The starting design was a 68-residue minibinder set against a Uma2 family endonuclease from an Anaerolineae bacterium, possibly a single domain of that protein.

Target sequence: MFNTRLSVEEFMKIALAPENADRRLQLIDGEIVEVVSNNKASSTGMRIATFVNGFALPRNLGEMTGADGGYTIEGEQYIPDCAFTSYARYPHSTTEAYPDIAPDLVVEVLSPGNMNSPNEREKMFRKIGNYLAAGCELWLVYPEDKKLERYIQGEAVRTYRNGDALEGRGILEGFRLEISNIWPR

Starting binder sequence: MKKVIEITKEDAAKIVDEAFERVEELKESEKYEILMEEAKELKKMLNKPLTKGEIVYIYDRALQIANL

In silico complex, binder last:
Amino acid sequence: MFNTRLSVEEFMKIALAPENADRRLQLIDGEIVEVVSNNKASSTGMRIATFVNGFALPRNLGEMTGADGGYTIEGEQYIPDCAFTSYARYPHSTTEAYPDIAPDLVVEVLSPGNMNSPNEREKMFRKIGNYLAAGCELWLVYPEDKKLERYIQGEAVRTYRNGDALEGRGILEGFRLEISNIWPR
Amino acid sequence: MKKVIEITKEDAAKIVDEAFERVEELKESEKYEILMEEAKELKKMLNKPLTKGEIVYIYDRALQIANL
């Protein structure tokens, strides 16, 4: 069988099939892409989600999804490492696998080698464009380099490292993240 | 209510032009050839029909180069 670009309908039949129930599948440019992670990347994502939820939940602002939470973004299906969605945007949770919801903040934690091939780079760049076009703020987090790249539509990327603090905007106004705190030991 | 900046193909084309101007200012940089190759690829992408996300991607990449 040749590689054929999948429609959303074709993808959903595969992704929701019982034999794939435990797989984290994405649809990127018509191709199925399975999420690959590791212990360090998972811990980094959990640290970030802990700080964001620690600020947002007591203030009733919204909540983070973890590594199982899917989204439909610009007609494609993504599962970011974590994502914050405000109640102002979406007041209620859903049982849909890939709801048509644009998070306020998306966090992608990169594993070693995620950007090594031209194909992997192209897919990441496509996701960046689609997240920004959907109105998401995006953080690309590099645990091996101990850096965070912050993407906001129409603004130059800002890089944060240990010693820097990231200050929230919009719904997260008042949130402050010390970058040195997000790396697991 | 979601606030989304509407970036047009024309907006992206203008920023790509600014990226080329910036790369020419960086002729002596060891990154010159890589940056010029990227700018040329972004301009090439503007010659075809583009999705909304692709327009935003081109704009974002060009803006990063233009601000070097």

All structures and binding effects described here were predicted by computation, not measured.

The binder sat mainly on its third helix. Its K52 and E54 formed salt bridges with target E74 and R126, respectively, while its V56 and Y57 lay against a target helix bearing F125, L132 and A133. Farther along, binder D60, L63, Q64 and N67 followed the target's strand and loop from Y151 to V157. Near the binder's N-terminus, I5 and I7 rested on target Q153. This was the first working design, against which candidates were compared until one replaced it.

## Candidate 1

V4->L + I5->E gave a large predicted loss. Binder V4 had only grazed the target around A133 and Q153, while I5 had packed against Q153 and made a backbone hydrogen bond with it. Leucine reaches farther than valine, and glutamate puts a charge in place of a hydrocarbon. The candidate had no reliable pose, and neither edit could be blamed alone.

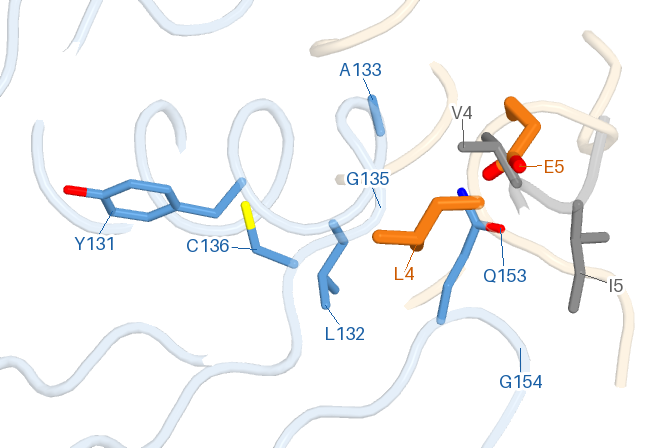
V4->L + I5->E laid onto the earlier pose near target L132, A133 and Q153, with old side chains gray, new ones orange and target residues blue. These views use one predicted model apiece and draw its polar contacts as dashes; the text follows the consensus of the predictions, so the two can differ.

## Candidate 2

A predicted loss followed D60->P. In the middle of helix 3, binder D60 had lain against target L132 and Y151. Proline lacks the backbone NH that a helix needs, so it may have distorted the main binding element. No dependable pose emerged.

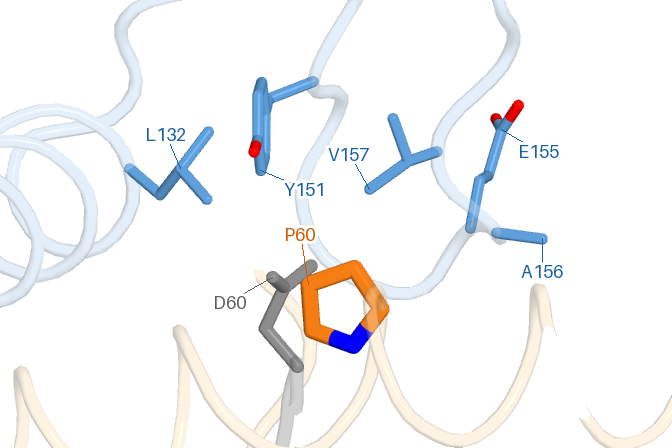
D60->P beside target L132, Y151 and V157.

## Candidate 3

With V4->I + L63->Y, the predicted loss was large. Binder V4 had been peripheral, whereas L63 in helix 3 had fitted against target G154 and E155. Both edits added bulk, especially the tyrosine, but the complex was too uncertain to show which mattered.

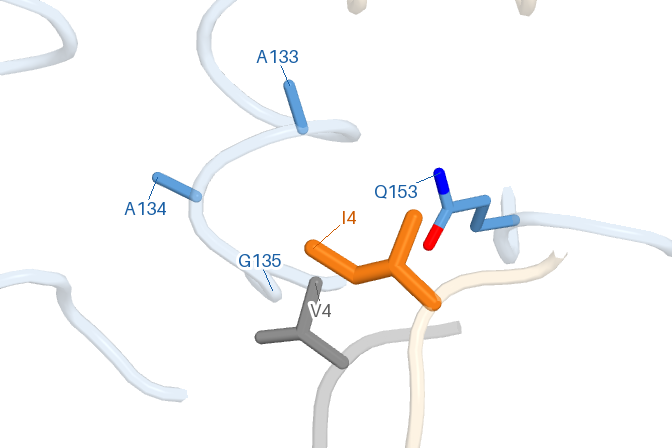
V4->I near target A133, A134, G135 and Q153.

## Candidate 4

I5->E + D60->N left predicted binding essentially unchanged. Binder E5 kept only a glancing contact with target Q153, but N60 hydrogen-bonded to the backbone of target I152, G154 and E155. An amide suits exposed backbone because it can both donate and accept hydrogen bonds.

The pose shifted: binder K48 paired with target E122 and binder Y57 reached target I128 and Y151, while binder I7, V56 and N67 each gave up packing. These changes apparently balanced, and the edits were not kept. That E5 was tolerated here cast suspicion on V4->L in candidate 1, without proving it responsible.

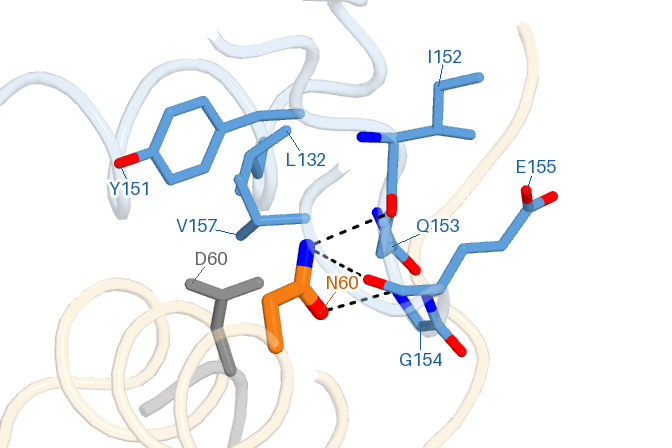
D60->N beside target I152, G154 and E155.

## Candidate 5

K52->V produced a large predicted loss. Early in helix 3, binder K52 had formed a salt bridge with target E74, packed on target A133 and hydrogen-bonded to its backbone. Valine is short and has no polar tip, which probably explains why the binder could no longer be placed with confidence.

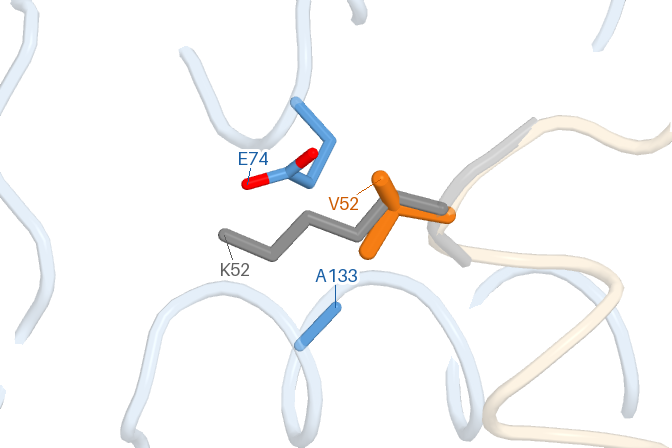
K52->V laid onto the earlier pose beside target E74 and A133.

## Candidate 6

For I7->N, the result was a predicted loss. Binder I7 had leaned on target Q153 from the N-terminal loop. The smaller, polar asparagine may have offered a poorer packing surface, though the pose was too doubtful to confirm this.

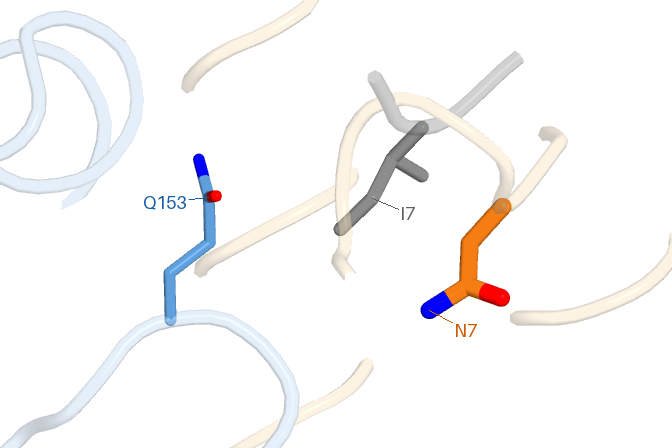
I7->N next to target Q153.

## Candidate 7

On its own, L63->Y caused a large predicted loss. Binder L63 had sat against target G154 and E155, where the glycine leaves the backbone exposed. A rigid aromatic ring may not have fitted so close to the main chain, and no convincing pose was found. This edit was therefore enough to account for candidate 3, leaving the effect of V4->I unknown.

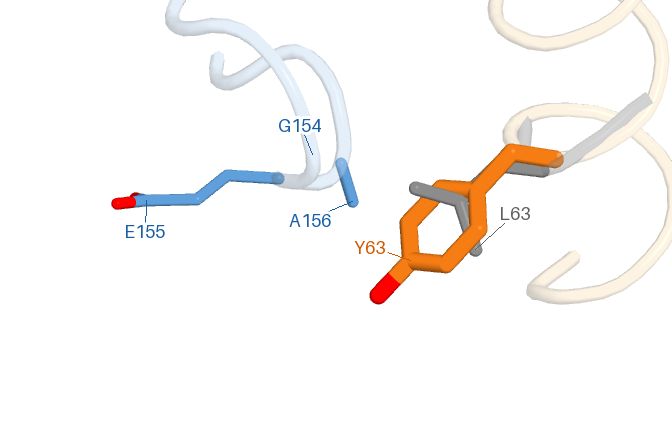
L63->Y against target G154, E155 and A156.

## Candidate 8

K52->Q led to a large predicted loss, with no settled pose. Glutamine retains some of lysine's length and could still hydrogen-bond near target A133, but cannot form the salt bridge with target E74. Since valine had fared similarly, the position seemed to need lysine's charge, its full reach, or both.

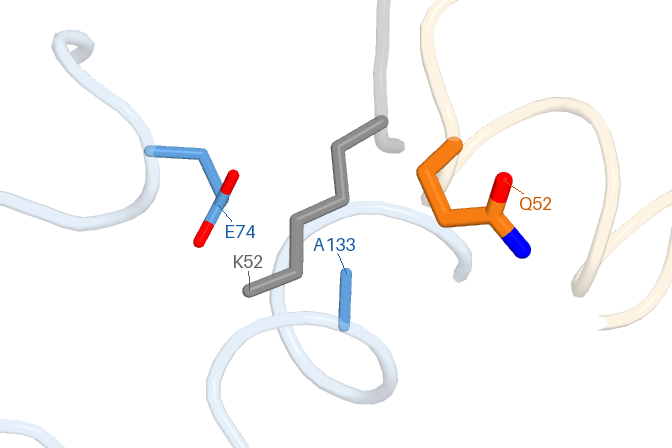
K52->Q beside target E74 and A133.

## Candidate 9

The pair V56->R + L63->R brought a large predicted loss. Binder V56 had nestled against target L132 and A133, and binder L63 against target G154 and E155. Long, charged side chains are costly to bury in such snug sites, a plausible reason why the pose became unreliable. Their separate effects were not resolved.

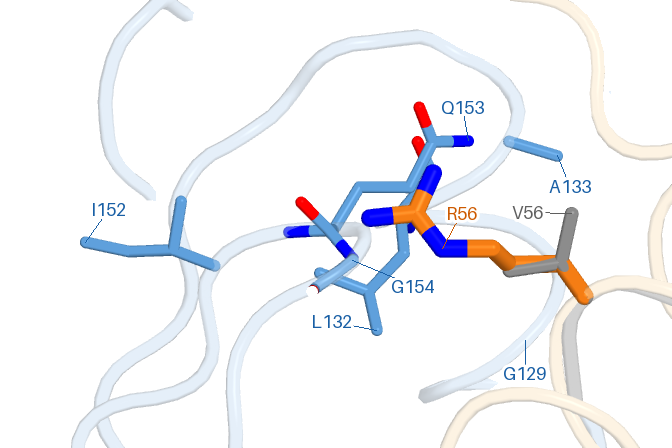
V56->R laid onto the earlier pose near target L132, A133 and Q153.

## Candidate 10

K48->R yielded a large predicted gain. Neither the lysine nor the arginine, in the loop before helix 3, kept steady contact with the target, so direct contacts did not explain the result.

Instead, the pose shifted and brought in the binder's second helix. Binder E41 formed a salt bridge with target R121, and binder E41 and M45 both packed on target F125. In exchange, binder I5 and I7 lost their packing on target Q153, and binder E54 lost its salt bridge with target R126. Covering the hydrophobic ring of target F125 may have outweighed these costs. This candidate became the working design.

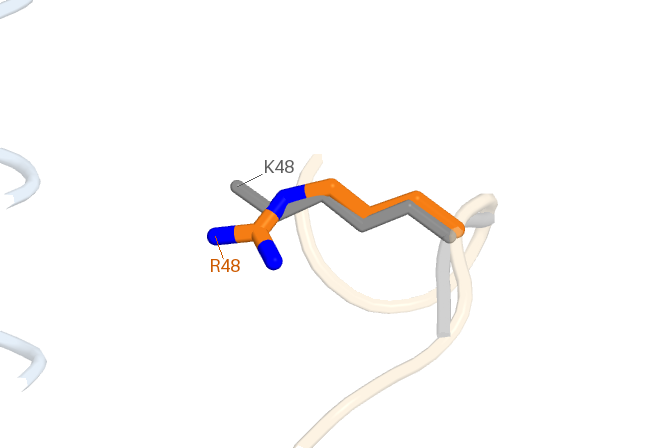
K48->R with the old binder laid onto the new pose, and no target residue near enough to be drawn.

## Candidate 11

Adding G53->N + L63->Y to the new working design meant a large predicted loss. Binder G53 had skimmed target G129, N130 and A133, where a side chain might crowd the two helices. Binder L63 had now been resting on target E155 and A156. No trustworthy pose remained, and because the tyrosine had been damaging before, the role of N53 stayed uncertain.

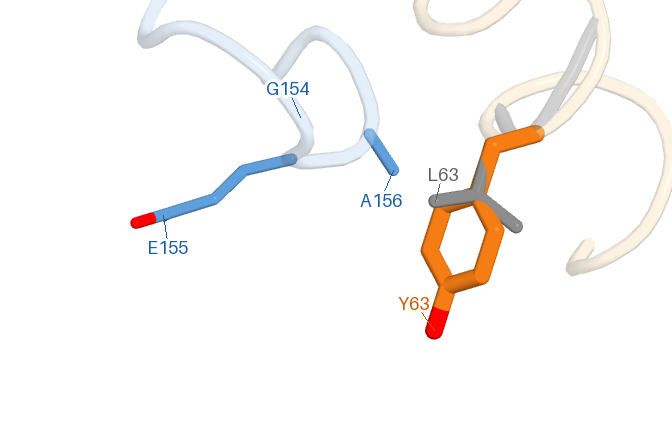
L63->Y laid onto the earlier pose against target G154, E155 and A156.

## Candidate 12

T51->S registered a predicted loss. Both residues, just ahead of helix 3, only brushed target R126 and N130, so the contacts offered no explanation. Threonine's extra methyl group may have helped to hold the binder's loop in shape. The edit was dropped.

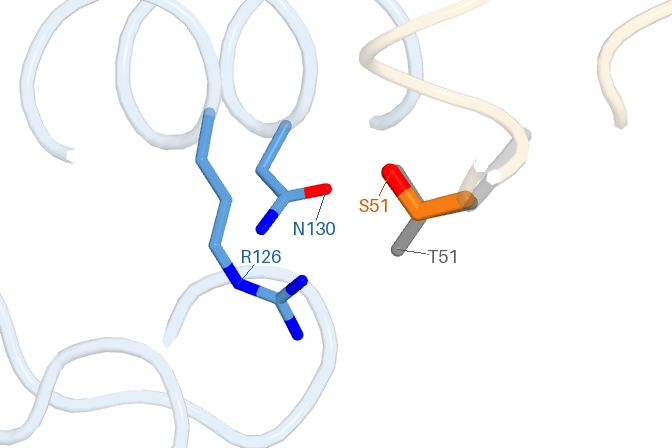
T51->S near target R126 and N130.

## Candidate 13

A predicted gain came with E54->L + N67->Q. Since the pose shift, binder E54 had made only faint contact with target R126 and G129. L54 instead packed on target F125, a natural match between an aliphatic side chain and an aromatic ring. Binder Q67, like N67 before it, scarcely met target A156. Elsewhere, binder R48 gained a salt bridge with target E122.

The contacts pointed toward the leucine, but neither edit was tested alone. Both were carried into the working design.

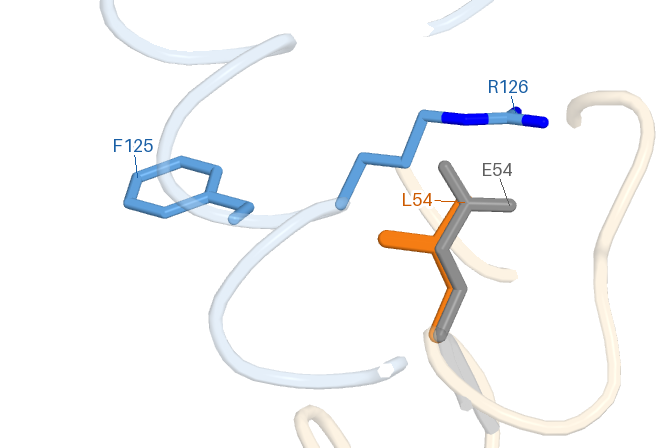
E54->L beside target F125 and R126.

## Candidate 14

T51->S, made on this updated design, again showed a predicted loss. Binder T51 had lightly touched target R126 and N130, while S51 had no steady contact. So small a difference, absent in candidate 12, was unlikely to be the whole cause. Threonine stayed.

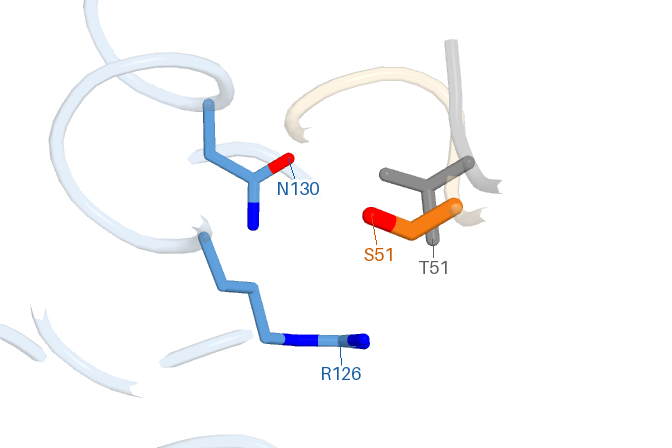
T51->S in the updated design, near target R126 and N130.

## Candidate 15

I34->E + T51->S also ended in a predicted loss. Position 34, in the binder's second helix, had no steady target contact with either side chain, and S51 again lacked threonine's light touch on target R126 and N130. The serine had been unfavorable alone, so the effect of E34 was unclear. Neither edit was retained.

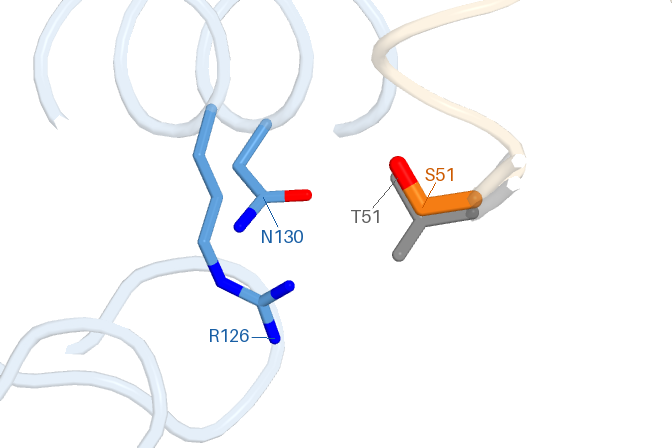
T51->S, from the paired edit, near target R126 and N130.

## The final design

The best design was candidate 13, carrying K48->R + E54->L + N67->Q. It showed a large predicted gain over the start, with a confidently modelled interface.

Final binder sequence: MKKVIEITKEDAAKIVDEAFERVEELKESEKYEILMEEAKELKKMLNRPLTKGLIVYIYDRALQIAQL

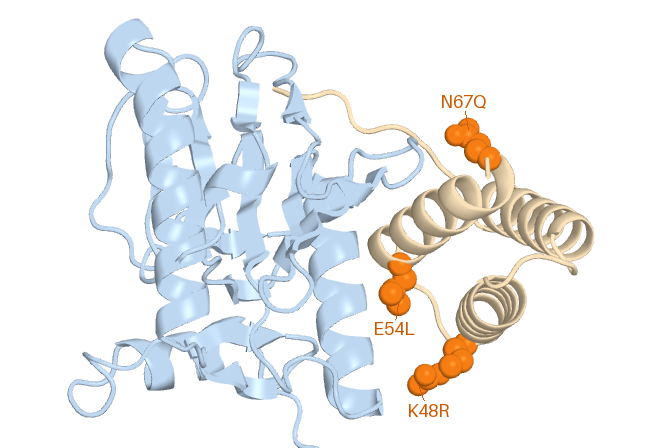
The final complex, with the target pale blue, the binder pale orange and side chains that differ from the start shown as orange spheres.

The predictions favored a binder that covered target F125, here with M45, L54, Y57 and the side chain of E41. Binder Y57 also reached target I128 and Y151, and the compact V56 fitted against target L132. Positive side chains flanked this patch: binder R48 paired with target E122, and binder R61 paired with target E149 while hydrogen-bonding to target Y151.

Along the target's loop and strand, the predictions favored polar groups able to meet exposed backbone. Binder D60 hydrogen-bonded to target G154, E155 and V157, and binder Q64 to target V157 and T159. Binder L63 supplied packing on target E155 and A156, and binder I5 held target Q153. Lysine was preferred at binder position 52, although in the final model it only packed on target A133, and threonine was preferred at 51 for reasons the contacts left unexplained.

The changes to avoid, by these predictions, were proline at binder position 60, tyrosine at 63, arginines at 56 and 63 together, valine or glutamine at 52, serine at 51 and, at least in the starting pose, asparagine at 7.